# A nanobody against a bacterial GIY-YIG nuclease family protein

The nanobody covers a beta strand and parts of the neighboring helices on its target, a bacterial GIY-YIG nuclease family protein. This surface offers exposed backbone, aromatic and aliphatic side chains, and scattered charges. Every structure and outcome here is a computed prediction, not a laboratory measurement.

Target sequence: MYYVYILQRKRNSHFYIGYTNNLKKRVKQHQRKDQSRLIYYEAYLSEKIARIRERRLKHYGSAWRALRKRIGA

Starting nanobody: QVQLVESGGGVVQPGRSLRLSCAASGSVSSIGVMGWYRQAPGKQRELVASITVDIDLTNYADSVKGRFTISRDNSKNTMYLQMNSLKPEDTAVYYCYANVRSTPNVVSLRQNAYWGQGTQVTVSS

Computed backbone of the complex, before any changes:
């Protein structure tokens, strides 16, 4: 299972968009570094589809803006 | 639809323990996140603990880390909050909540919450 996920940092409320094949481990790694919380994820059977989705969210402001509006972020 | 019923609240002395329960019914397979919020008089509601069901990821407020433990009994669709070493500052109405999936593969932890009616916890000497 391949995940595209969004964290929000408690300190400045900034968002982080990421990709992983182990969501629990990756979130714990982030939380060791700062006070981040998982606010959203999408699960995919295909690594290729998940990587494409991550790239669109990171690099296309319209994709990210639409998702933020839908999840109330 | 999801219905949530809390139990286990009460009045206890500082240093004692309580265990809260939250029984989920209805479309329970659609639940992606379960957890507890609390609200003290005159304060904003705050997250206490949560569990992301698919990945078994727990999260705790700093004020309760090491004292509170969230868990689930999958066979009973019941979530628990074990509250040890209780302090007067833990006094609040505790609300169970659940977020449901928007689609089978998408979980938002900020939306689509269902709430229980709340259970009072009072820590007083």

Numbering runs sequentially along each chain, without an antibody scheme. In the binder's CDR3 loop, Asn105, Val107 and Leu109 pair backbone to backbone with target Ala43, Tyr41 and Ile39. Its CDR2 loop meets target Tyr41 and the helix carrying Lys24. Each variant is made from, and compared with, the parent sequence, meaning the best design so far.

## Around target Ile39 and Tyr41

Would T52N/R110S leave the nanobody binding any differently from the parent sequence?

Result: Yes, more weakly, by prediction. Binder Thr52 rests against target Tyr41, whereas Asn52 hydrogen-bonds to it, and binder Asp54 gains packing there. Binder Arg110 lies against target Ile39 and bonds to the Gly72 backbone; the small Ser110 bonds to the target's Ile71 backbone instead. Lost nonpolar contact may be the cost, but neither mutation is isolated.

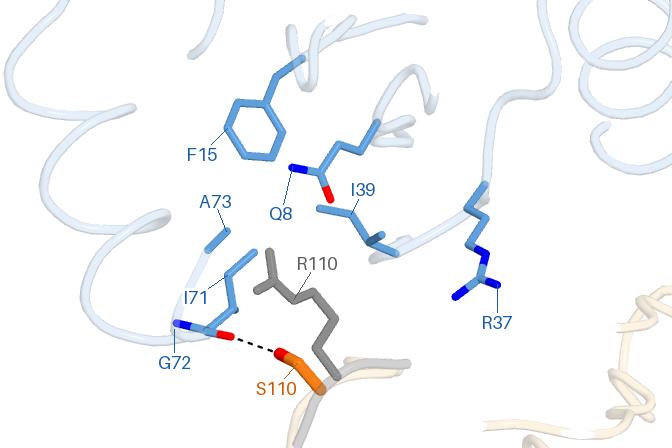
R110S is shown near target Arg37, Ile39 and Ile71, with the old side chain gray, the new one orange and target residues blue. These views use one predicted model apiece and draw its polar contacts as dashes; the text goes by what most predictions agree on, which may be fewer bonds.

Would the R110V variant outcompete the parent sequence for the target?

Result: Yes, it is predicted to, and R110V is carried forward. Valine gives up the bond to target Gly72 but keeps contact with Ile39. It also removes a positive charge beside target Arg37, so it probably relieves repulsion while preserving packing.

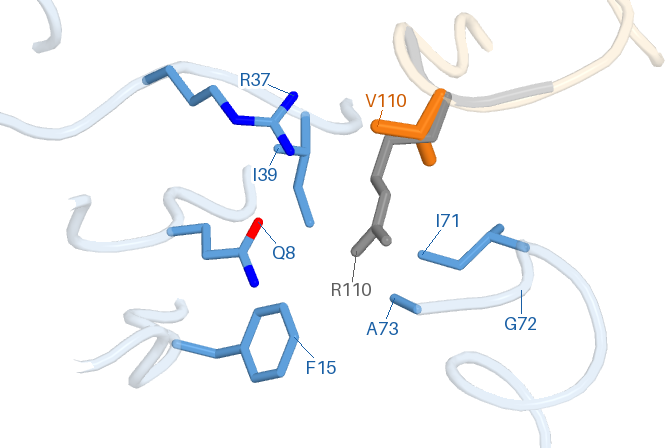
R110V is shown near target Arg37, Ile39 and Gly72.

## The strand at target Ala43 and the CDR2 contacts

Does T52I/N105G impair binding?

Result: Yes, predicted binding is severely impaired. In the parent sequence, Thr52 touches target Tyr41, and Asn105 both hydrogen-bonds and packs with target Ala43. The variant has no reliable modelled arrangement, so its contacts cannot be read.

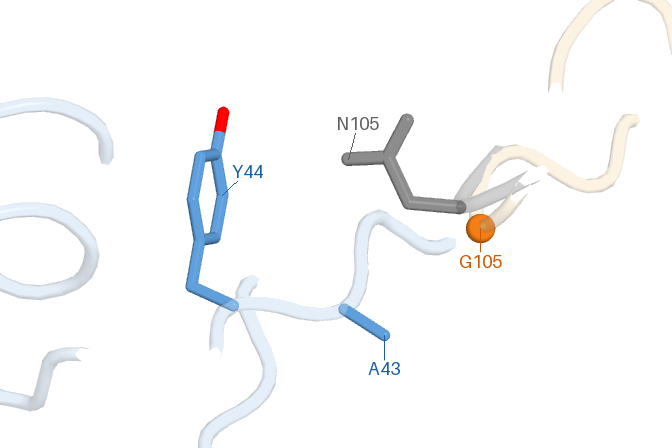
N105G is shown beside target Ala43 and Tyr44.

Would N105G alone change how the nanobody binds?

Result: Yes, it is expected to bind far more weakly. Glycine keeps the backbone pairing with target Ala43 but loses asparagine's side-chain hydrogen bond and packing there. Those losses, perhaps with added loop flexibility, likely explain the drop.

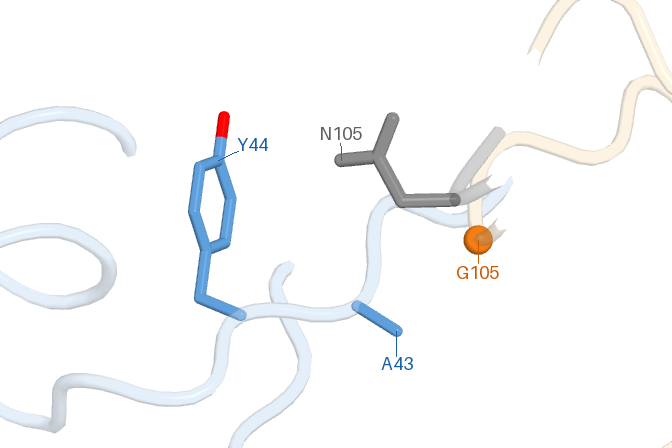
N105G is drawn with target Ala43 and Tyr44.

Would D54E/N105G outcompete the parent sequence?

Result: No, it is predicted to lose heavily. The longer binder Glu54 keeps aspartate's hydrogen bond to target Tyr41, leans on that ring and also bonds to Tyr3, while binder Ile55 loses contact with Tyr3. The additions apparently cannot compensate for binder Gly105, which again offers only backbone pairing.

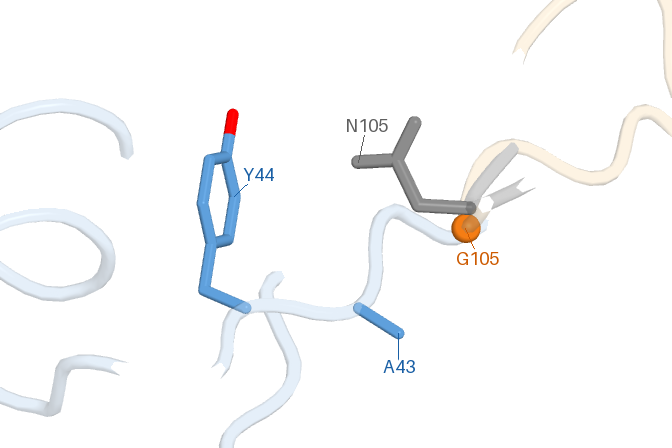
N105G appears next to target Ala43 and Tyr44.

Does N105A/V107P impair binding?

Result: Yes, modelled binding falls sharply, and no dependable complex emerges. Alanine lacks the side-chain amide that bonds to target Ala43. Proline lacks the backbone NH that valine can use in pairing with target Tyr41. Either could disrupt the strand contact.

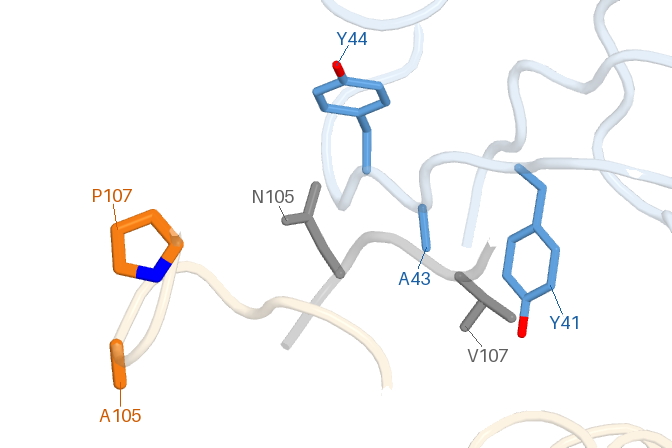
N105A/V107P is laid onto the earlier design's pose beside target Tyr41, Ala43 and Tyr44.

Would D54E alone make any difference to binding?

Result: Yes, predicted binding is weaker. Glutamate retains the hydrogen bond to target Tyr41 and adds packing, and binder Asp62 gains a salt bridge to target Lys10. However, binder Ile55 and Val106 lose contact with target Tyr3 and Glu42, respectively. The extra length may shift the fit unfavorably.

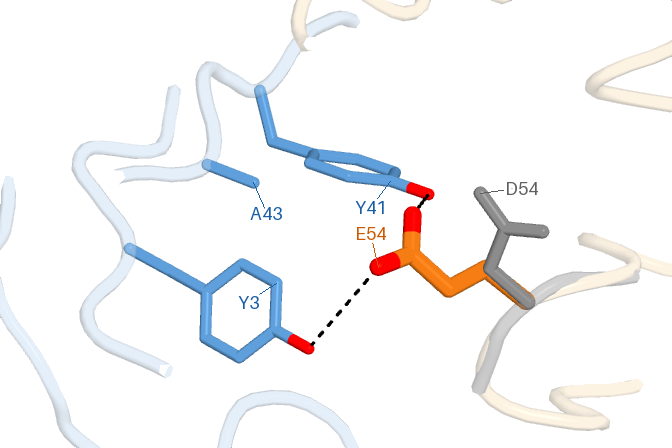
D54E is shown with target Tyr3, Tyr41 and Ala43.

Would N59T/N105A beat the parent sequence to the target?

Result: No, it is expected to lose by a wide margin, and its placement is uncertain. Binder Asn59 only grazes target Gln31, so losing the Asn105 side chain at target Ala43 is the likelier cause, though the mutations are not separated.

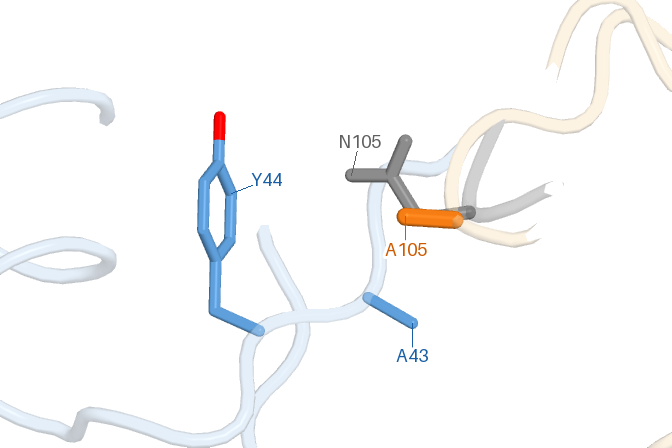
N105A is shown beside target Ala43 and Tyr44.

Does N105D/V110G impair binding?

Result: Yes, greatly in the prediction, which settles on no trustworthy arrangement. Aspartate resembles asparagine in shape, but its charged side chain cannot donate a hydrogen bond to the target's Ala43 backbone. Glycine removes the side chain covering target Ile39. Both may contribute.

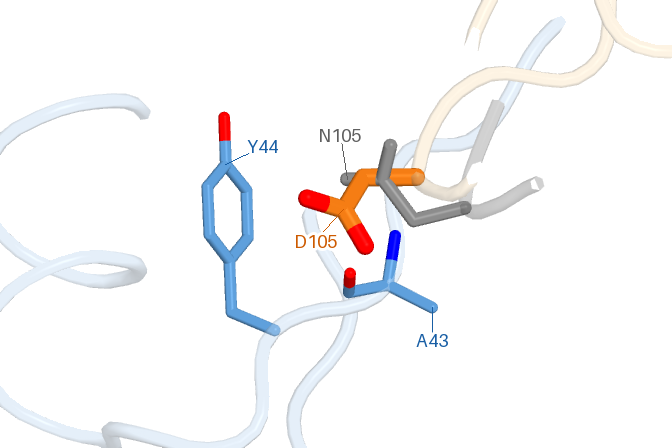
N105D is shown beside target Ala43 and Tyr44.

## Along the target strand and toward the C-terminus

Would T52I/V110L bind any differently from the parent sequence?

Result: Yes, it is predicted to bind more strongly, and it becomes the parent sequence. Binder Ile52 keeps threonine's contact with target Tyr41 using a wholly nonpolar side chain. Binder Leu110 retains target Ile39 and extends to Ala73.

Elsewhere, binder Asp54 and Leu57 gain packing against target Tyr41 and Lys24, respectively, and binder Asn59 bonds to target Gln31. Binder Asp56 loses its salt bridge to target Lys24, and binder Leu109 leaves target Leu38. Better hydrophobic fit is a plausible explanation, but neither mutation can take sole credit.

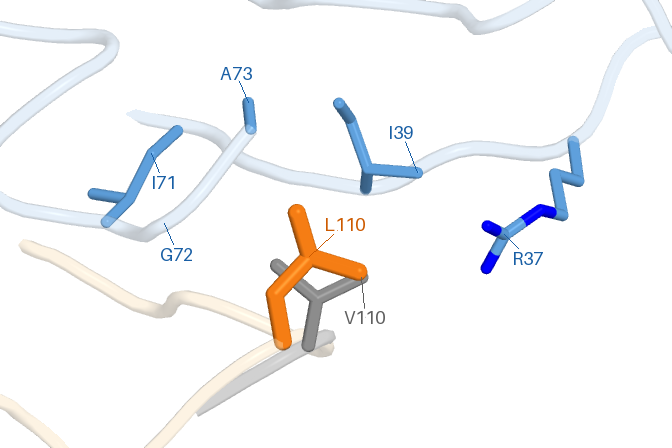
V110L is shown near target Arg37, Ile39 and Ala73.

Would N105G outcompete this parent sequence?

Result: No, it is predicted to lose. Once more, only the backbone pairing with target Ala43 survives at this position, although binder Leu109 regains target Leu38. The penalty is smaller than before, perhaps because the surrounding interface holds better.

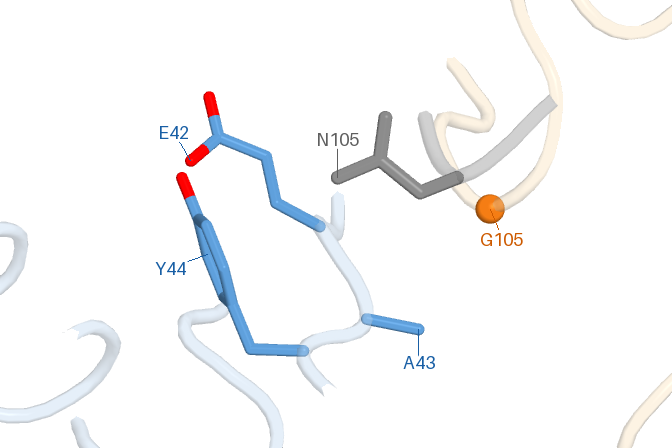
N105G is shown with target Glu42, Ala43 and Tyr44.

Does Q111A impair binding?

Result: No, predicted binding is essentially unchanged, and the parent sequence stays. Binder Gln111 bonds to the target's Arg70 backbone and touches Ile71, whereas alanine makes no lasting contact. These interactions seem to contribute little overall.

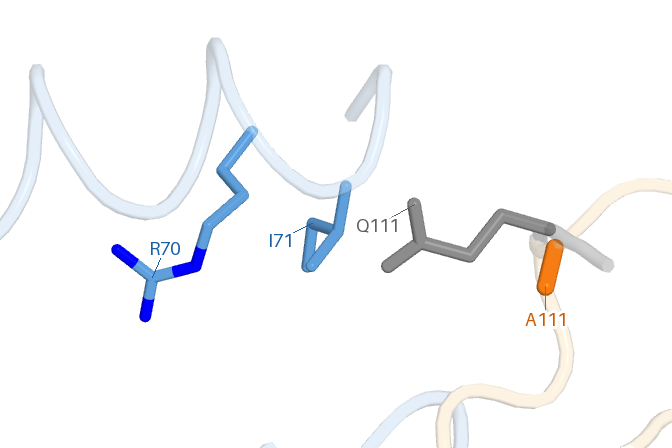
Q111A is shown near target Arg70 and Ile71.

Would V107L/L109I alter binding?

Result: Yes, computed binding is far weaker, with no reliable placement. Binder Val107 and Leu109 pair with and lie against target Tyr41 and Ile39. Both replacements remain hydrophobic but branch differently, which suggests that shape matters at one or both positions.

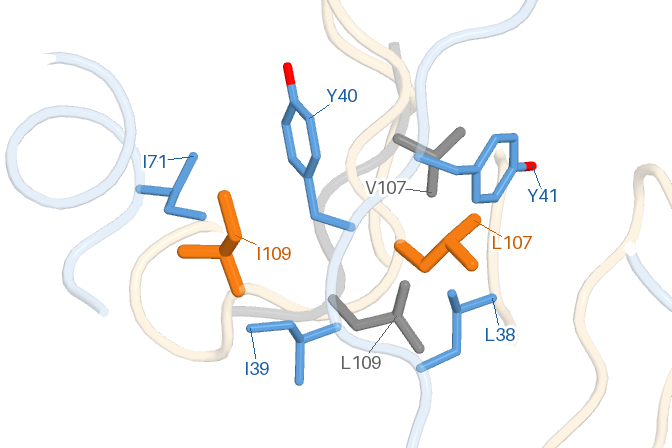
V107L/L109I is laid onto the earlier design's pose near target Leu38, Ile39, Tyr40 and Tyr41.

## The target's tyrosines and flanking helices

Would D54Y/D56F outcompete the parent sequence?

Result: No, it is expected to fall far behind. Binder Asp54 bonds to and touches target Tyr41, while binder Asp56 makes a backbone hydrogen bond with target Lys24. Bulky rings may crowd these sites or remove useful charge, but the modelled complex is too uncertain to tell.

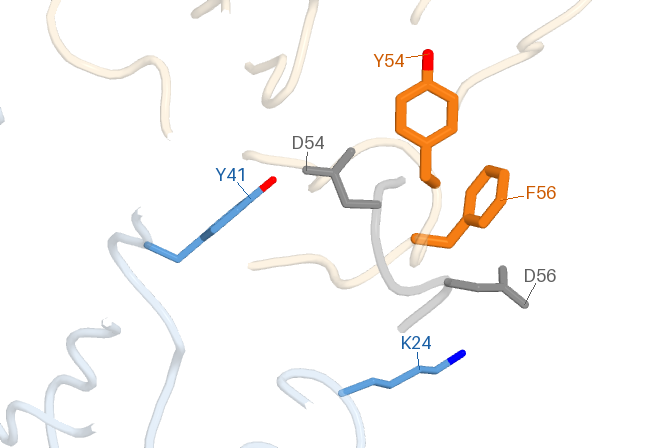
D54Y/D56F is shown with target Lys24 and Tyr41.

Does I52T/N105H impair binding?

Result: Yes, predicted binding suffers greatly. Histidine preserves backbone pairing and packing with target Ala43 but lacks asparagine's side-chain bond. Threonine still touches target Tyr41. Binder Asp54 and Leu57 lose packing against target Tyr41 and Lys24, while binder Leu109 regains target Leu38. The missing bond fits the other results at position 105, though the reversion at 52 may share responsibility.

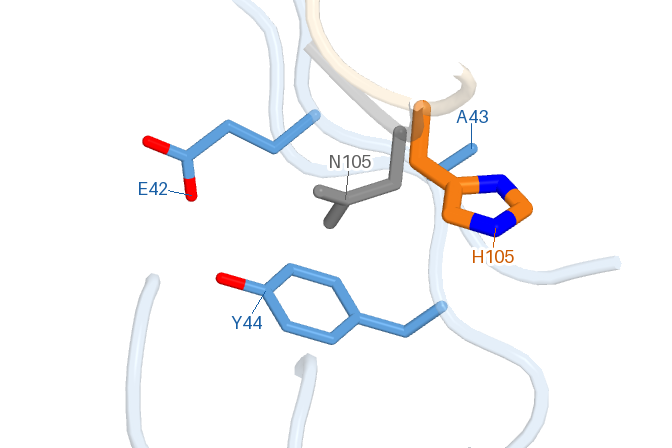
N105H is shown with target Glu42, Ala43 and Tyr44.

Would S102L/Q111A bind any differently from the parent sequence?

Result: Yes, more strongly in the prediction, and both mutations are kept. Binder Ser102 has no persistent target contact, whereas Leu102 brushes target Tyr40, Arg70 and Ile71. Binder Ala111 again gives up glutamine's contacts, and Leu109 recovers target Leu38. Because Q111A alone is neutral, S102L probably drives the gain, although such light contacts explain it only partly.

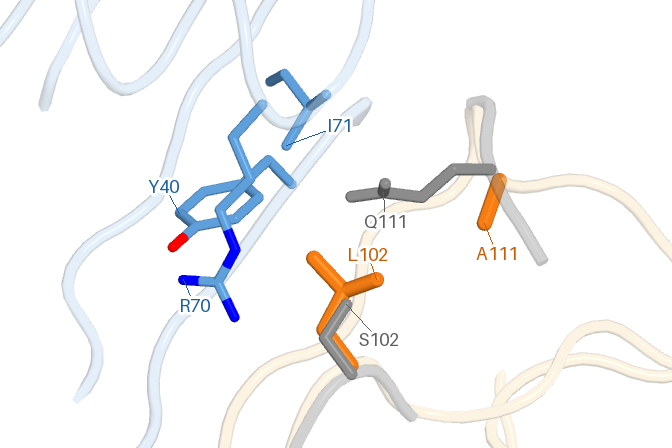
S102L/Q111A is shown near target Tyr40, Arg70 and Ile71.

Would V106P/L109R outcompete the parent sequence?

Result: No, it is predicted to lose badly and cannot be placed with confidence. Binder Val106 rests on target Tyr40 and Glu42, and binder Leu109 on target Leu38 and Ile39. Proline may distort the paired segment, while arginine would bring charge into a nonpolar site.

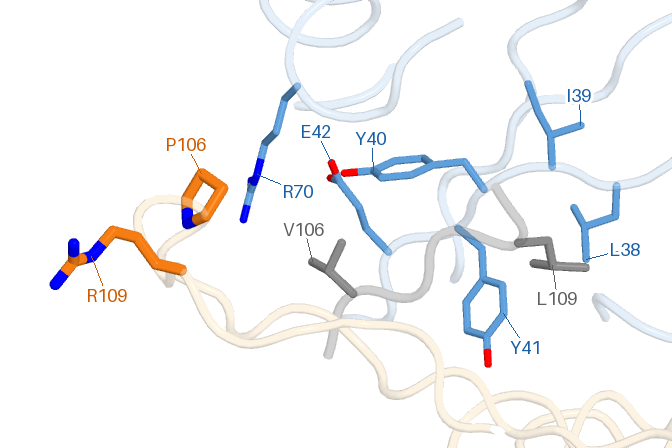
V106P/L109R is laid onto the earlier design's pose near target Leu38, Ile39, Tyr40 and Glu42.

Does I52Y/V107I impair binding?

Result: Yes, modelled binding is much weaker. Binder Tyr52 keeps contact with target Tyr41 and adds packing and a hydrogen bond at Leu38, while binder Ile107 preserves valine's interactions with Tyr41.

Around them, binder Ile55 trades target Lys24 for Tyr3, binder Asp56 regains its salt bridge, and binder Ser108 meets target Tyr40. Binder Asp54 and Leu109 lose packing against target Tyr41 and Leu38. Added bulk may strain the fit, but the contacts do not clearly explain so large a loss.

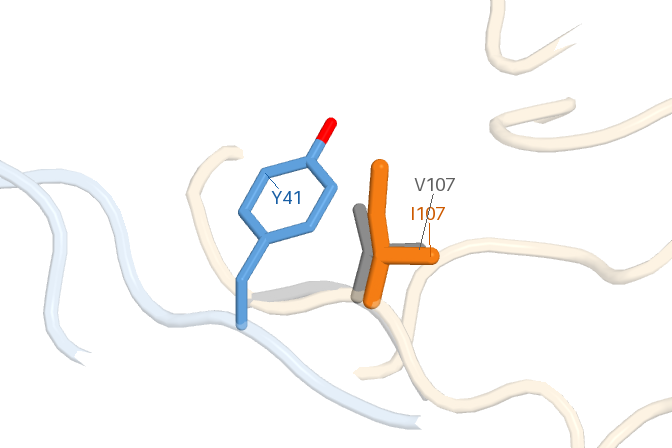
V107I is shown beside target Tyr41.

## The whole interface

The best design carries T52I/S102L/R110L/Q111A. It is predicted to bind far better than the starting nanobody, with a confidently modelled interface.

Final sequence: QVQLVESGGGVVQPGRSLRLSCAASGSVSSIGVMGWYRQAPGKQRELVASIIVDIDLTNYADSVKGRFTISRDNSKNTMYLQMNSLKPEDTAVYYCYANVRLTPNVVSLLANAYWGQGTQVTVSS

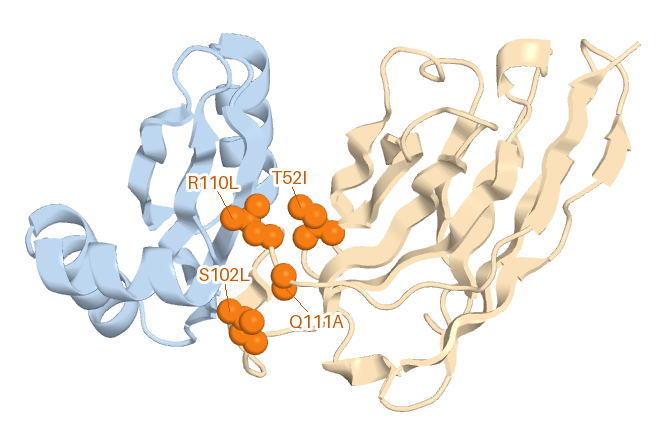
The final complex is shown with the target pale blue, the binder pale orange and side chains that differ from the start as orange spheres.

The predictions favor a CDR3 that pairs with the target strand through Asn105, Val107 and Leu109. Asparagine at 105 is the clearest preference, probably because its side chain also bonds to the target's Ala43 backbone. Binder position 110 favors an uncharged aliphatic side chain against target Ile39 over a positive charge near Arg37. Leucine appears useful at binder position 102, while 111 tolerates alanine.

In CDR2, the favored design sets Ile52 and the short, acidic Asp54 against target Tyr41, with hydrophobic Ile55 and Leu57 on the target helix around Lys24. The predictions argue against replacing binder Asn105 or lengthening Asp54. On the evidence of paired mutations only, they also discourage proline in the paired segment, reshaped side chains at 107 and 109, charge at 109, and aromatic rings at 52, 54 and 56.